# Substitutions in a minibinder against a DUF433 domain-containing protein

The starting design is an 88-residue minibinder that sits against its target, a DUF433 domain-containing protein, using helices 1, 3 and 4. Nothing here was measured: both the structures and the effects of substitutions are computed predictions.

Target sequence: MKNKNPIWEDRIVTDPLILAGKPTIKGTRISVELIMELLDGGRSEADIIRRYSHITLKDIQACREYAATGVKLSNVTWADIDAIMDGKR

Starting binder: SMAEKKKYVKKMIDVLEKEAEKLPEKERKELKKIFKDLKKVLDDSEILESIDALFARIAKLEENPDSPEAPFLPYKNIILKVLEFVAN

Computed backbone of the complex, before any changes:
């Protein structure tokens, strides 16, 4: 499905030299995965911007839209890691 | 808290080192170096340049599908997640 320019196109980049090519907010080492995990964990956008004061609300919206495309953001979650640590591997 | 995160990550690295004993010797040695550098970064905030080098080494392991590093891939994903956590 070919879309016109979604809002993430100018804000989310994949650079093999940054987090091994994970989708990140342009100019940062903050991945889409990290932002989505914070949101899923109940952090507000205001709390996220307070912690990462160099990103904007538009950057967070870009992360949401990128995630909505169905592209896999994570090969491992903290829940997966916790299971390994508890011996459930 | 940050202290709890560091403790948990160090424990995770120890678990992964034991799991890595299954890897071929070359990959095991490289992973050991990465874990050593990661532990150092957790204890010393002046190793940001080392984080970039670690990401580059991990990325090169993924780009070689004929590499014996293929069994390393699950550990690579865990290491990448941890390095992002430390970097941010």

On binder helix 1, Tyr8, Met12 and Val15 gather around target Met85. On helix 3, Asp52 forms a salt bridge with target Arg29, and Phe55 rests on target Leu19.

Along helix 4, Ile78 meets target Val76 and Ile81, Lys81 pairs with target Glu33 and Glu37, and Phe85 leans on target Trp78. Binder Glu84 pairs with target Lys22 and hydrogen-bonds to target Ser31.

Each variant is built on and compared with the template, meaning the best design so far. Residues belong to the binder unless marked as the target's.

## E19R + F55Q

This pair is predicted to be advantageous. Glu19 has no stable partner, whereas the longer Arg19 reaches from helix 1 to target Ile84 and hydrogen-bonds to the backbone of target Arg89. Gln55 only grazes target Leu19, so the gain plausibly comes from position 19, though neither substitution is tested alone. Both enter the template.

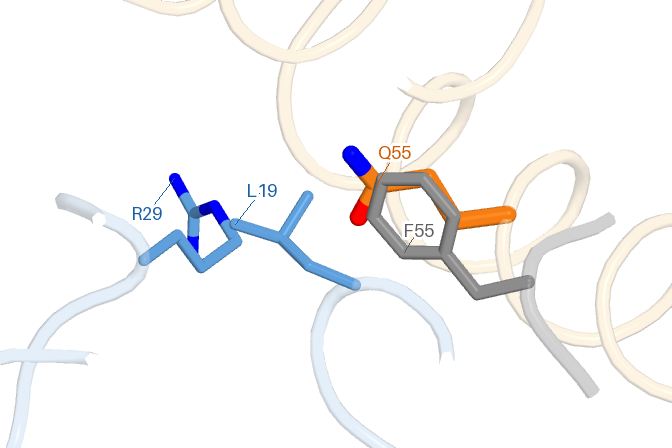
F55Q beside target Leu19 and Arg29, with the old side chain gray, the new one orange and target residues blue. The close-ups each come from a single predicted structure, whose polar contacts are dashed; only those that persist from model to model count as bonds in the text.

## K81R + E84R

Predicted affinity decreases sharply with these two arginines, and the model cannot place the binder reliably. Arg84 would put a positive charge beside target Lys22, where glutamate supplies a negative one. Arg81 keeps its charge, but its broader tip may fit poorly against target Val76, Thr77 and Trp78.

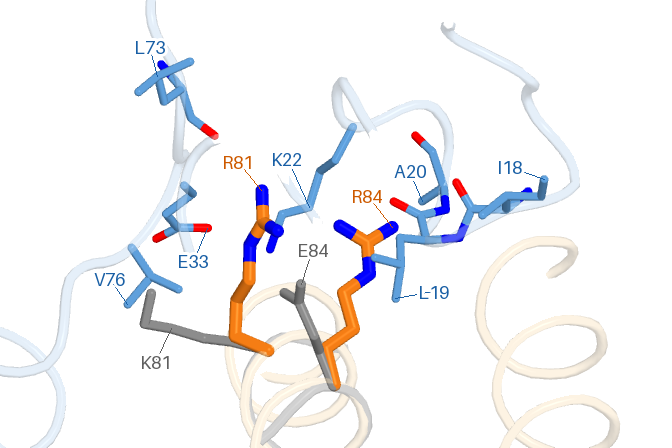
K81R + E84R laid onto the template's pose, near target Lys22, Glu33 and Val76.

## I78L + E84P

The model finds this variant far less likely to bind and gives it no dependable pose. Proline cannot reproduce Glu84's polar contacts and tends to disrupt a helix. Leu78 also reshapes the hydrophobic surface facing target Val76 and Ile81.

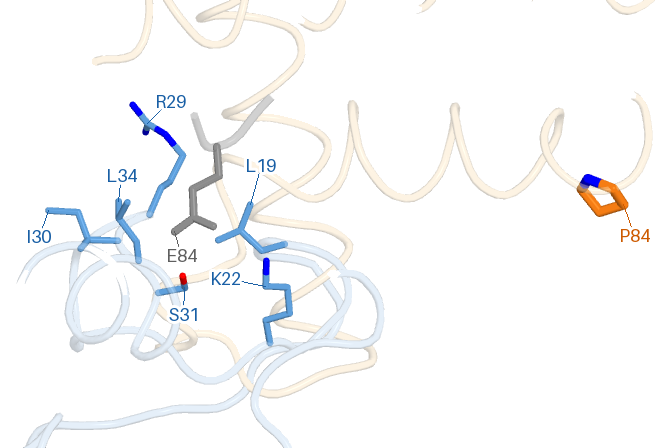
E84P overlaid on the template's pose, with target Lys22, Ser31 and Leu34.

## Y8V + I78L

Together, these substitutions are predicted to be severely damaging, leaving the binding mode uncertain. Valine cannot make Tyr8's hydrogen bond to target Asp82 and has less reach toward target Met85. I78L again comes with another substitution, so its own cost is unknown.

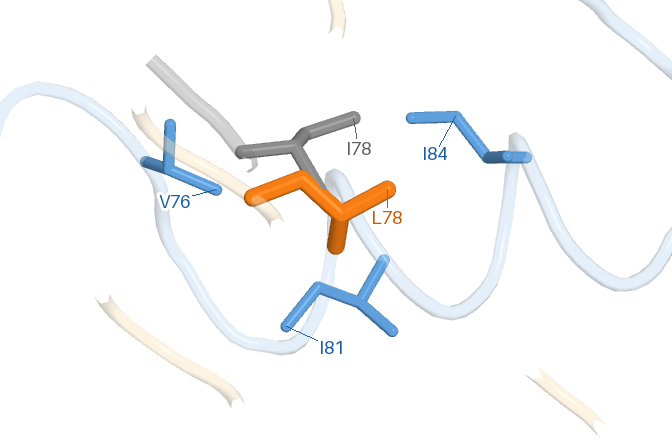
I78L next to target Val76, Ile81 and Ile84.

## K5D + M12L + N77S + E84L

A large decrease in predicted affinity follows, with no convincing complex. Asp5 might relieve repulsion between Lys5 and target Arg51, but Leu84 offers nothing polar to target Lys22 or Ser31. Leu12 and Ser77 may further disturb packing around target Ile81 and Val76, respectively.

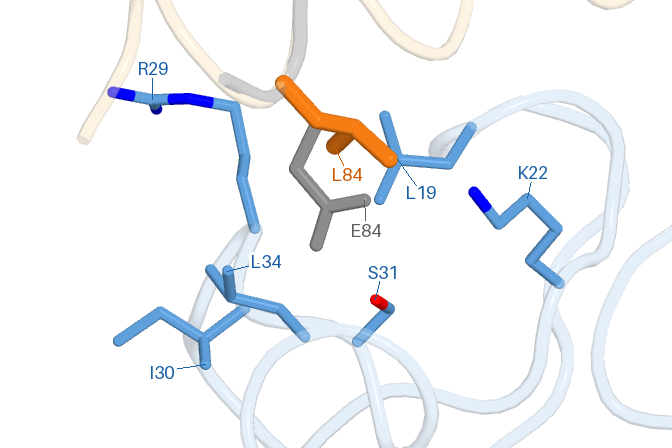
E84L placed on the template's pose, among target Leu19, Lys22 and Ser31.

## R19D + N88V

By the model, this combination is much less likely to bind, and its placement is unresolved. Aspartate is probably too short to replace Arg19 against target Ile84 and Arg89. At the binder's C-terminus, valine removes the amide that lies by target Leu34 and Tyr52.

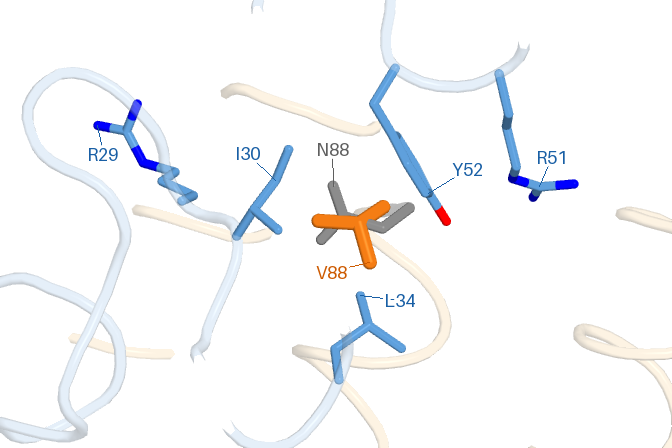
N88V with target Leu34, Arg51 and Tyr52.

## K11M + L48A + Q55V + E84I

This set is predicted to be very damaging, and no trustworthy pose emerges. Lys11 lies on target Met85, while Leu48 and Gln55 only brush the target. Losing Glu84's salt bridge and hydrogen bonds is the likeliest cause, since every replacement there accompanies a steep decline, although always alongside other substitutions.

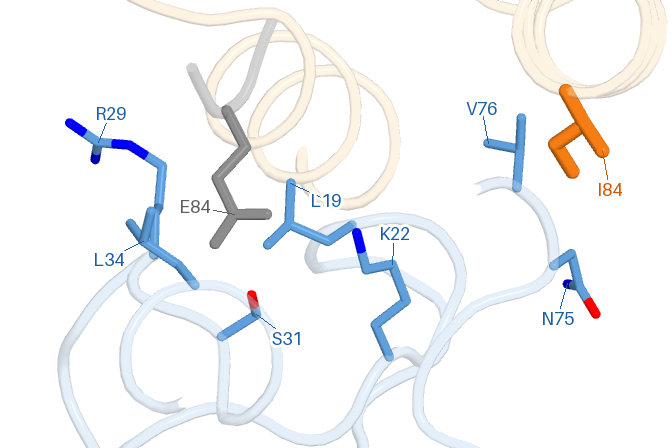
E84I superimposed on the template's pose, near target Lys22, Ser31 and Leu34.

## L48F + F85Y

Modelled affinity decreases steeply for this aromatic pair. With no reliable complex, the reason is unclear. Phe48 could crowd target Arg29, or the hydroxyl of Tyr85 could be poorly accommodated where Phe85 meets target Trp78.

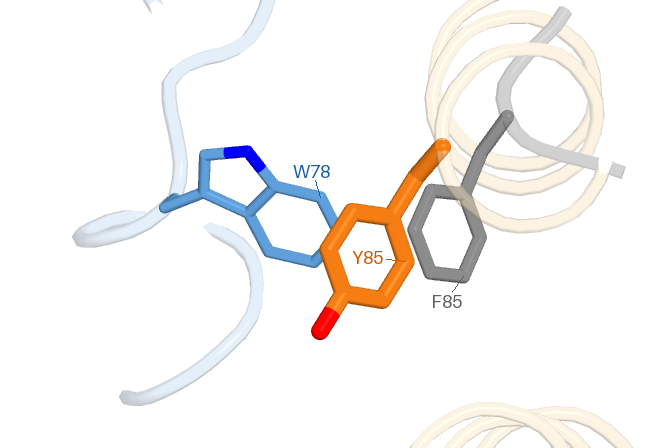
F85Y beside target Trp78.

## D52T + N88V

These substitutions are predicted to be damaging, although the binder still docks. Thr52 touches target Arg29 but, being neutral, loses the salt bridge. Val88 keeps contact with target Leu34 and Arg51 while letting go of target Tyr52. Either loss could matter. The harsher result for R19D + N88V suggests that Asp19 contributes to that earlier decline.

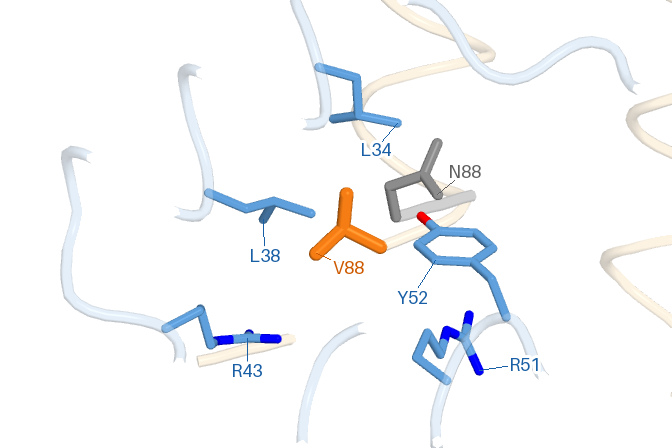
N88V near target Leu34, Arg51 and Tyr52, with the old binder laid onto the new pose.

## R19E + D52Q

Binding becomes far less likely, by the model, which settles on no clear arrangement. Position 19 returns to the glutamate that lacks a stable partner in the starting design, and Gln52 removes the charge facing target Arg29. The starting design docks with Glu19, so losing the salt bridge probably adds to the damage.

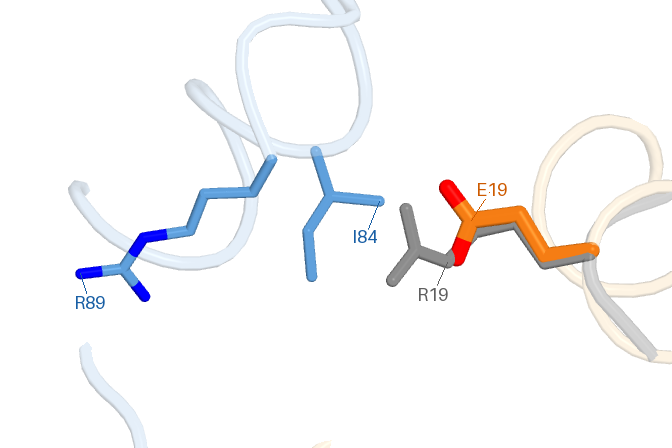
R19E set onto the template's pose, by target Ile84 and Arg89.

## Y8K + N77K

Introducing these lysines is predicted to be highly damaging, with no well-defined pose. Lys8 gives up the ring lying on target Met85, while Lys77 puts a long, charged side chain where compact Asn77 meets target Asn75 and Val76. Either could spoil the fit.

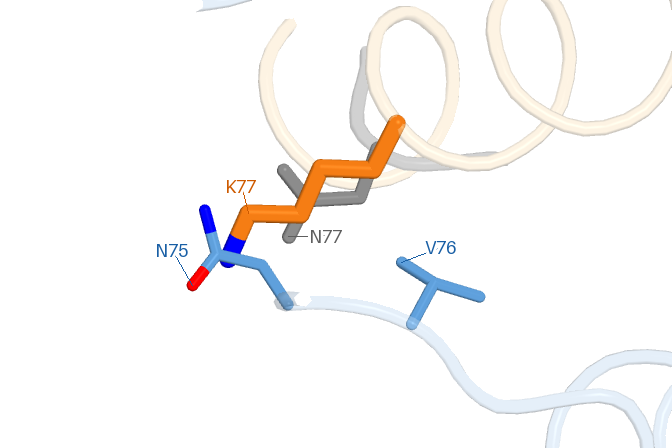
N77K alongside target Asn75 and Val76.

## R19H + P74K

Predicted affinity increases with this pair. His19 loses arginine's backbone hydrogen bond but lies against both target Ile84 and Arg89. On helix 4, Lys74 reaches target Val76, where proline has no lasting contact. Elsewhere, Met12 gains target Trp78 and Tyr8 slips off target Met85. The added packing may explain the improvement, and both substitutions are carried forward.

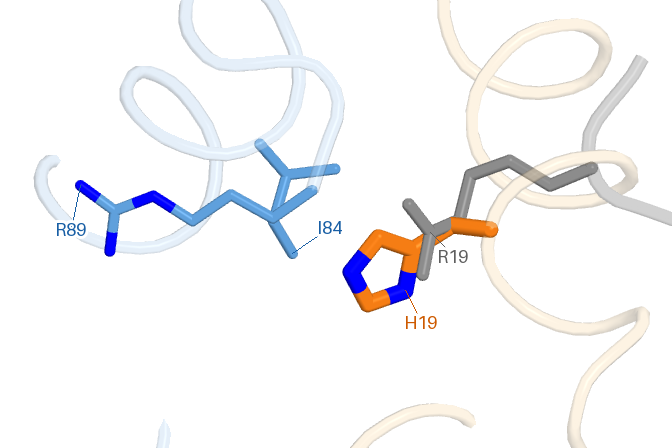
R19H with target Ile84 and Arg89.

## M12I + D52N + Q55K + N88Q

This variant is much less likely to bind, by the model, and cannot be positioned with confidence. Asn52 removes the salt bridge to target Arg29, while Lys55 adds positive charge near that already basic loop. Branched Ile12 may not follow methionine's path among target Trp78, Ile81 and Met85, and Gln88 lengthens the side chain facing target Tyr52.

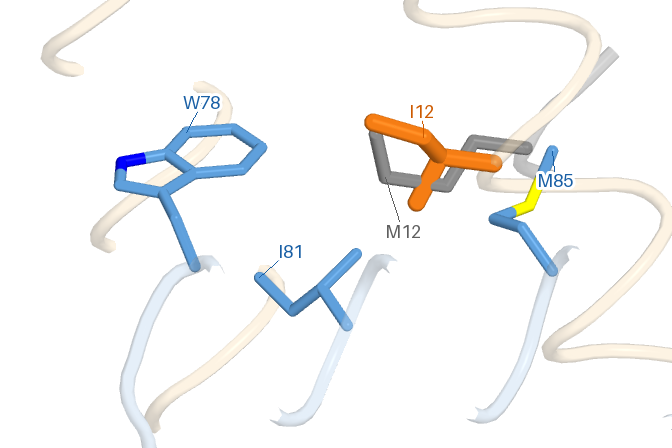
M12I laid onto the template's pose, among target Trp78, Ile81 and Met85.

## H19W + Q55L

Computed affinity decreases with these more hydrophobic residues. Trp19 keeps target Ile84 but loses target Arg89, and Leu55 touches target Leu19 as glutamine already does. Met12 also loses target Trp78. Other contacts form, including a salt bridge from Glu84 to target Lys22, so the contacts only partly explain the result.

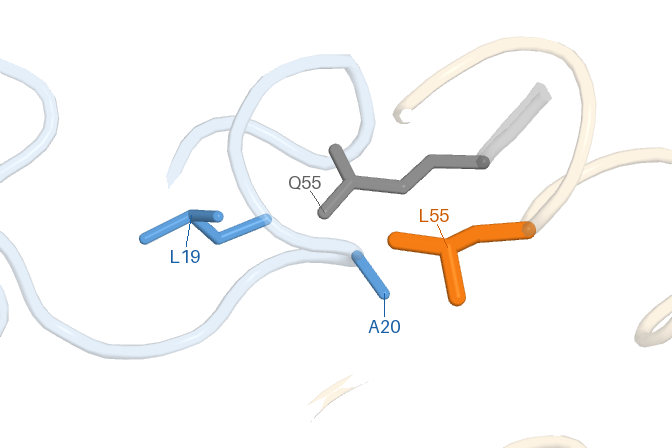
Q55L by target Leu19 and Ala20, with the old binder overlaid on the new pose.

## D52E + Q55Y + N64D + L73S

The model finds this variant more likely to bind. Glu52 keeps the salt bridge to target Arg29 and, being longer, also touches target Ile18 and Leu19 and hydrogen-bonds to the latter's backbone. Tyr55 covers target Leu19 and Ala20 and hydrogen-bonds to target Lys22, a loop that seems suited to a ring with a polar tip.

Ser73 turns leucine's glancing contact with target Asn75 into a hydrogen bond, while Asp64, in a loop, makes no persistent contact. The gains apparently outweigh packing lost by Ala59 and Leu80. All four substitutions join the template, their individual shares unknown.

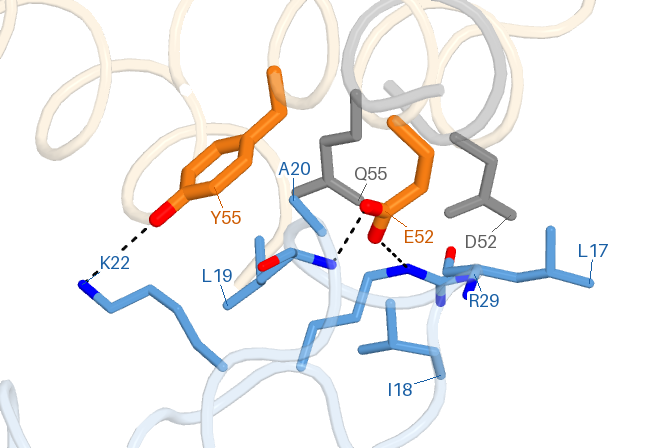
Q55Y and D52E with target Ile18, Leu19, Ala20, Lys22 and Arg29.

## H19R + A53K

This pair is predicted to be strongly damaging. Arg19 recovers its hydrogen bond to the backbone of target Arg89, and position 53 still has no stable target partner. Its neighbour Glu52, however, loses target Ile18 and Leu19. Arg19 is accommodated in an earlier template, so Lys53 may be diverting Glu52, though the contacts hardly account for so large a drop.

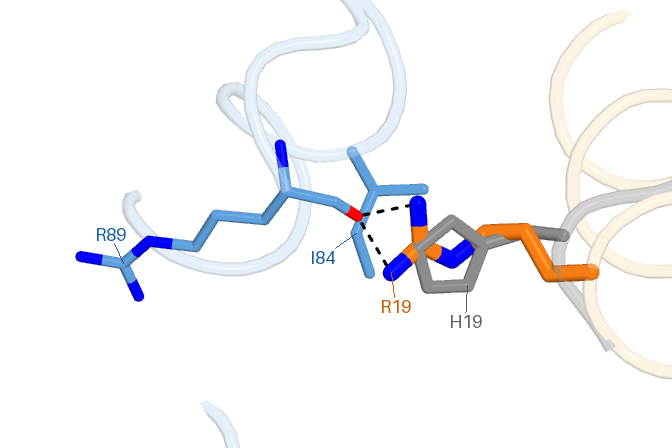
H19R next to target Ile84 and Arg89.

## E52K + F85Y + A87E + N88K

Predicted affinity decreases greatly, and the model finds no credible docking. Lys52 reverses the charge facing target Arg29, probably turning attraction into repulsion. Ala87 and Asn88 touch that same arginine, so replacing them may disturb it further. Tyr85 again adds a hydroxyl near target Trp78, with its own effect unresolved.

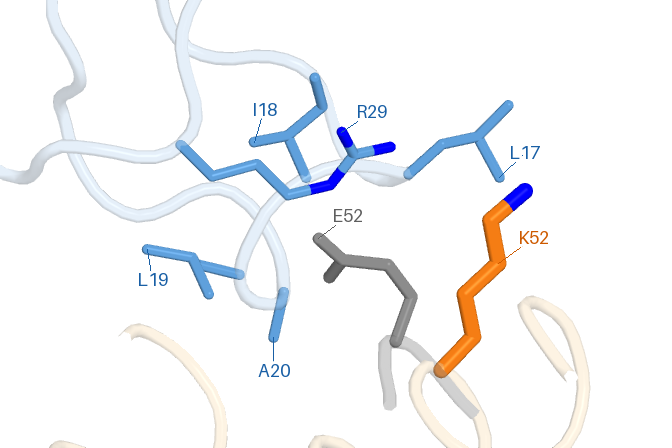
E52K overlaid on the template's pose, near target Ile18, Leu19 and Arg29.

## What this target wants from a binder

The best design carries E19H + D52E + F55Y + N64D + L73S + P74K relative to the start. It is predicted to be far more likely to bind, and its interface is modelled with confidence.

Final binder: SMAEKKKYVKKMIDVLEKHAEKLPEKERKELKKIFKDLKKVLDDSEILESIEALYARIAKLEEDPDSPEAPFSKYKNIILKVLEFVAN

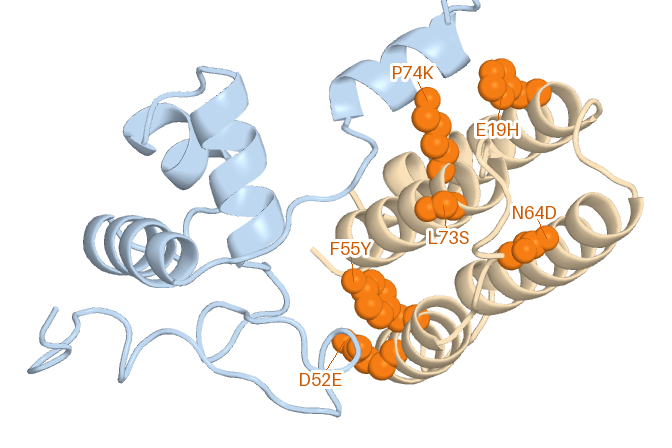
The final complex, with the target pale blue, the binder pale orange and side chains that differ from the start as orange spheres.

The predictions favor hydrophobic side chains over target Val76, Trp78, Ile81, Ile84 and Met85, supplied here by binder Tyr8, Met12, Val15, Ile78 and Phe85. At the edge of this patch, His19 reaches target Ile84 and Arg89.

They also favor matched polar partners: an acid at position 52 for target Arg29, Lys81 for target Glu37, and Glu84 for hydrogen bonds to target Ser31. Tyrosine at 55 appears to suit the target loop from Leu19 to Lys22, and small polar residues at 73 and 77 suit target Asn75.

Because substitutions always come in groups, the warnings are inferences. The clearest are to avoid replacing Glu84 and to avoid neutralizing or reversing the charge at 52. Replacing Tyr8 or Met12 also looks risky, and even the conservative I78L and F85Y appear only in variants predicted to bind much more poorly.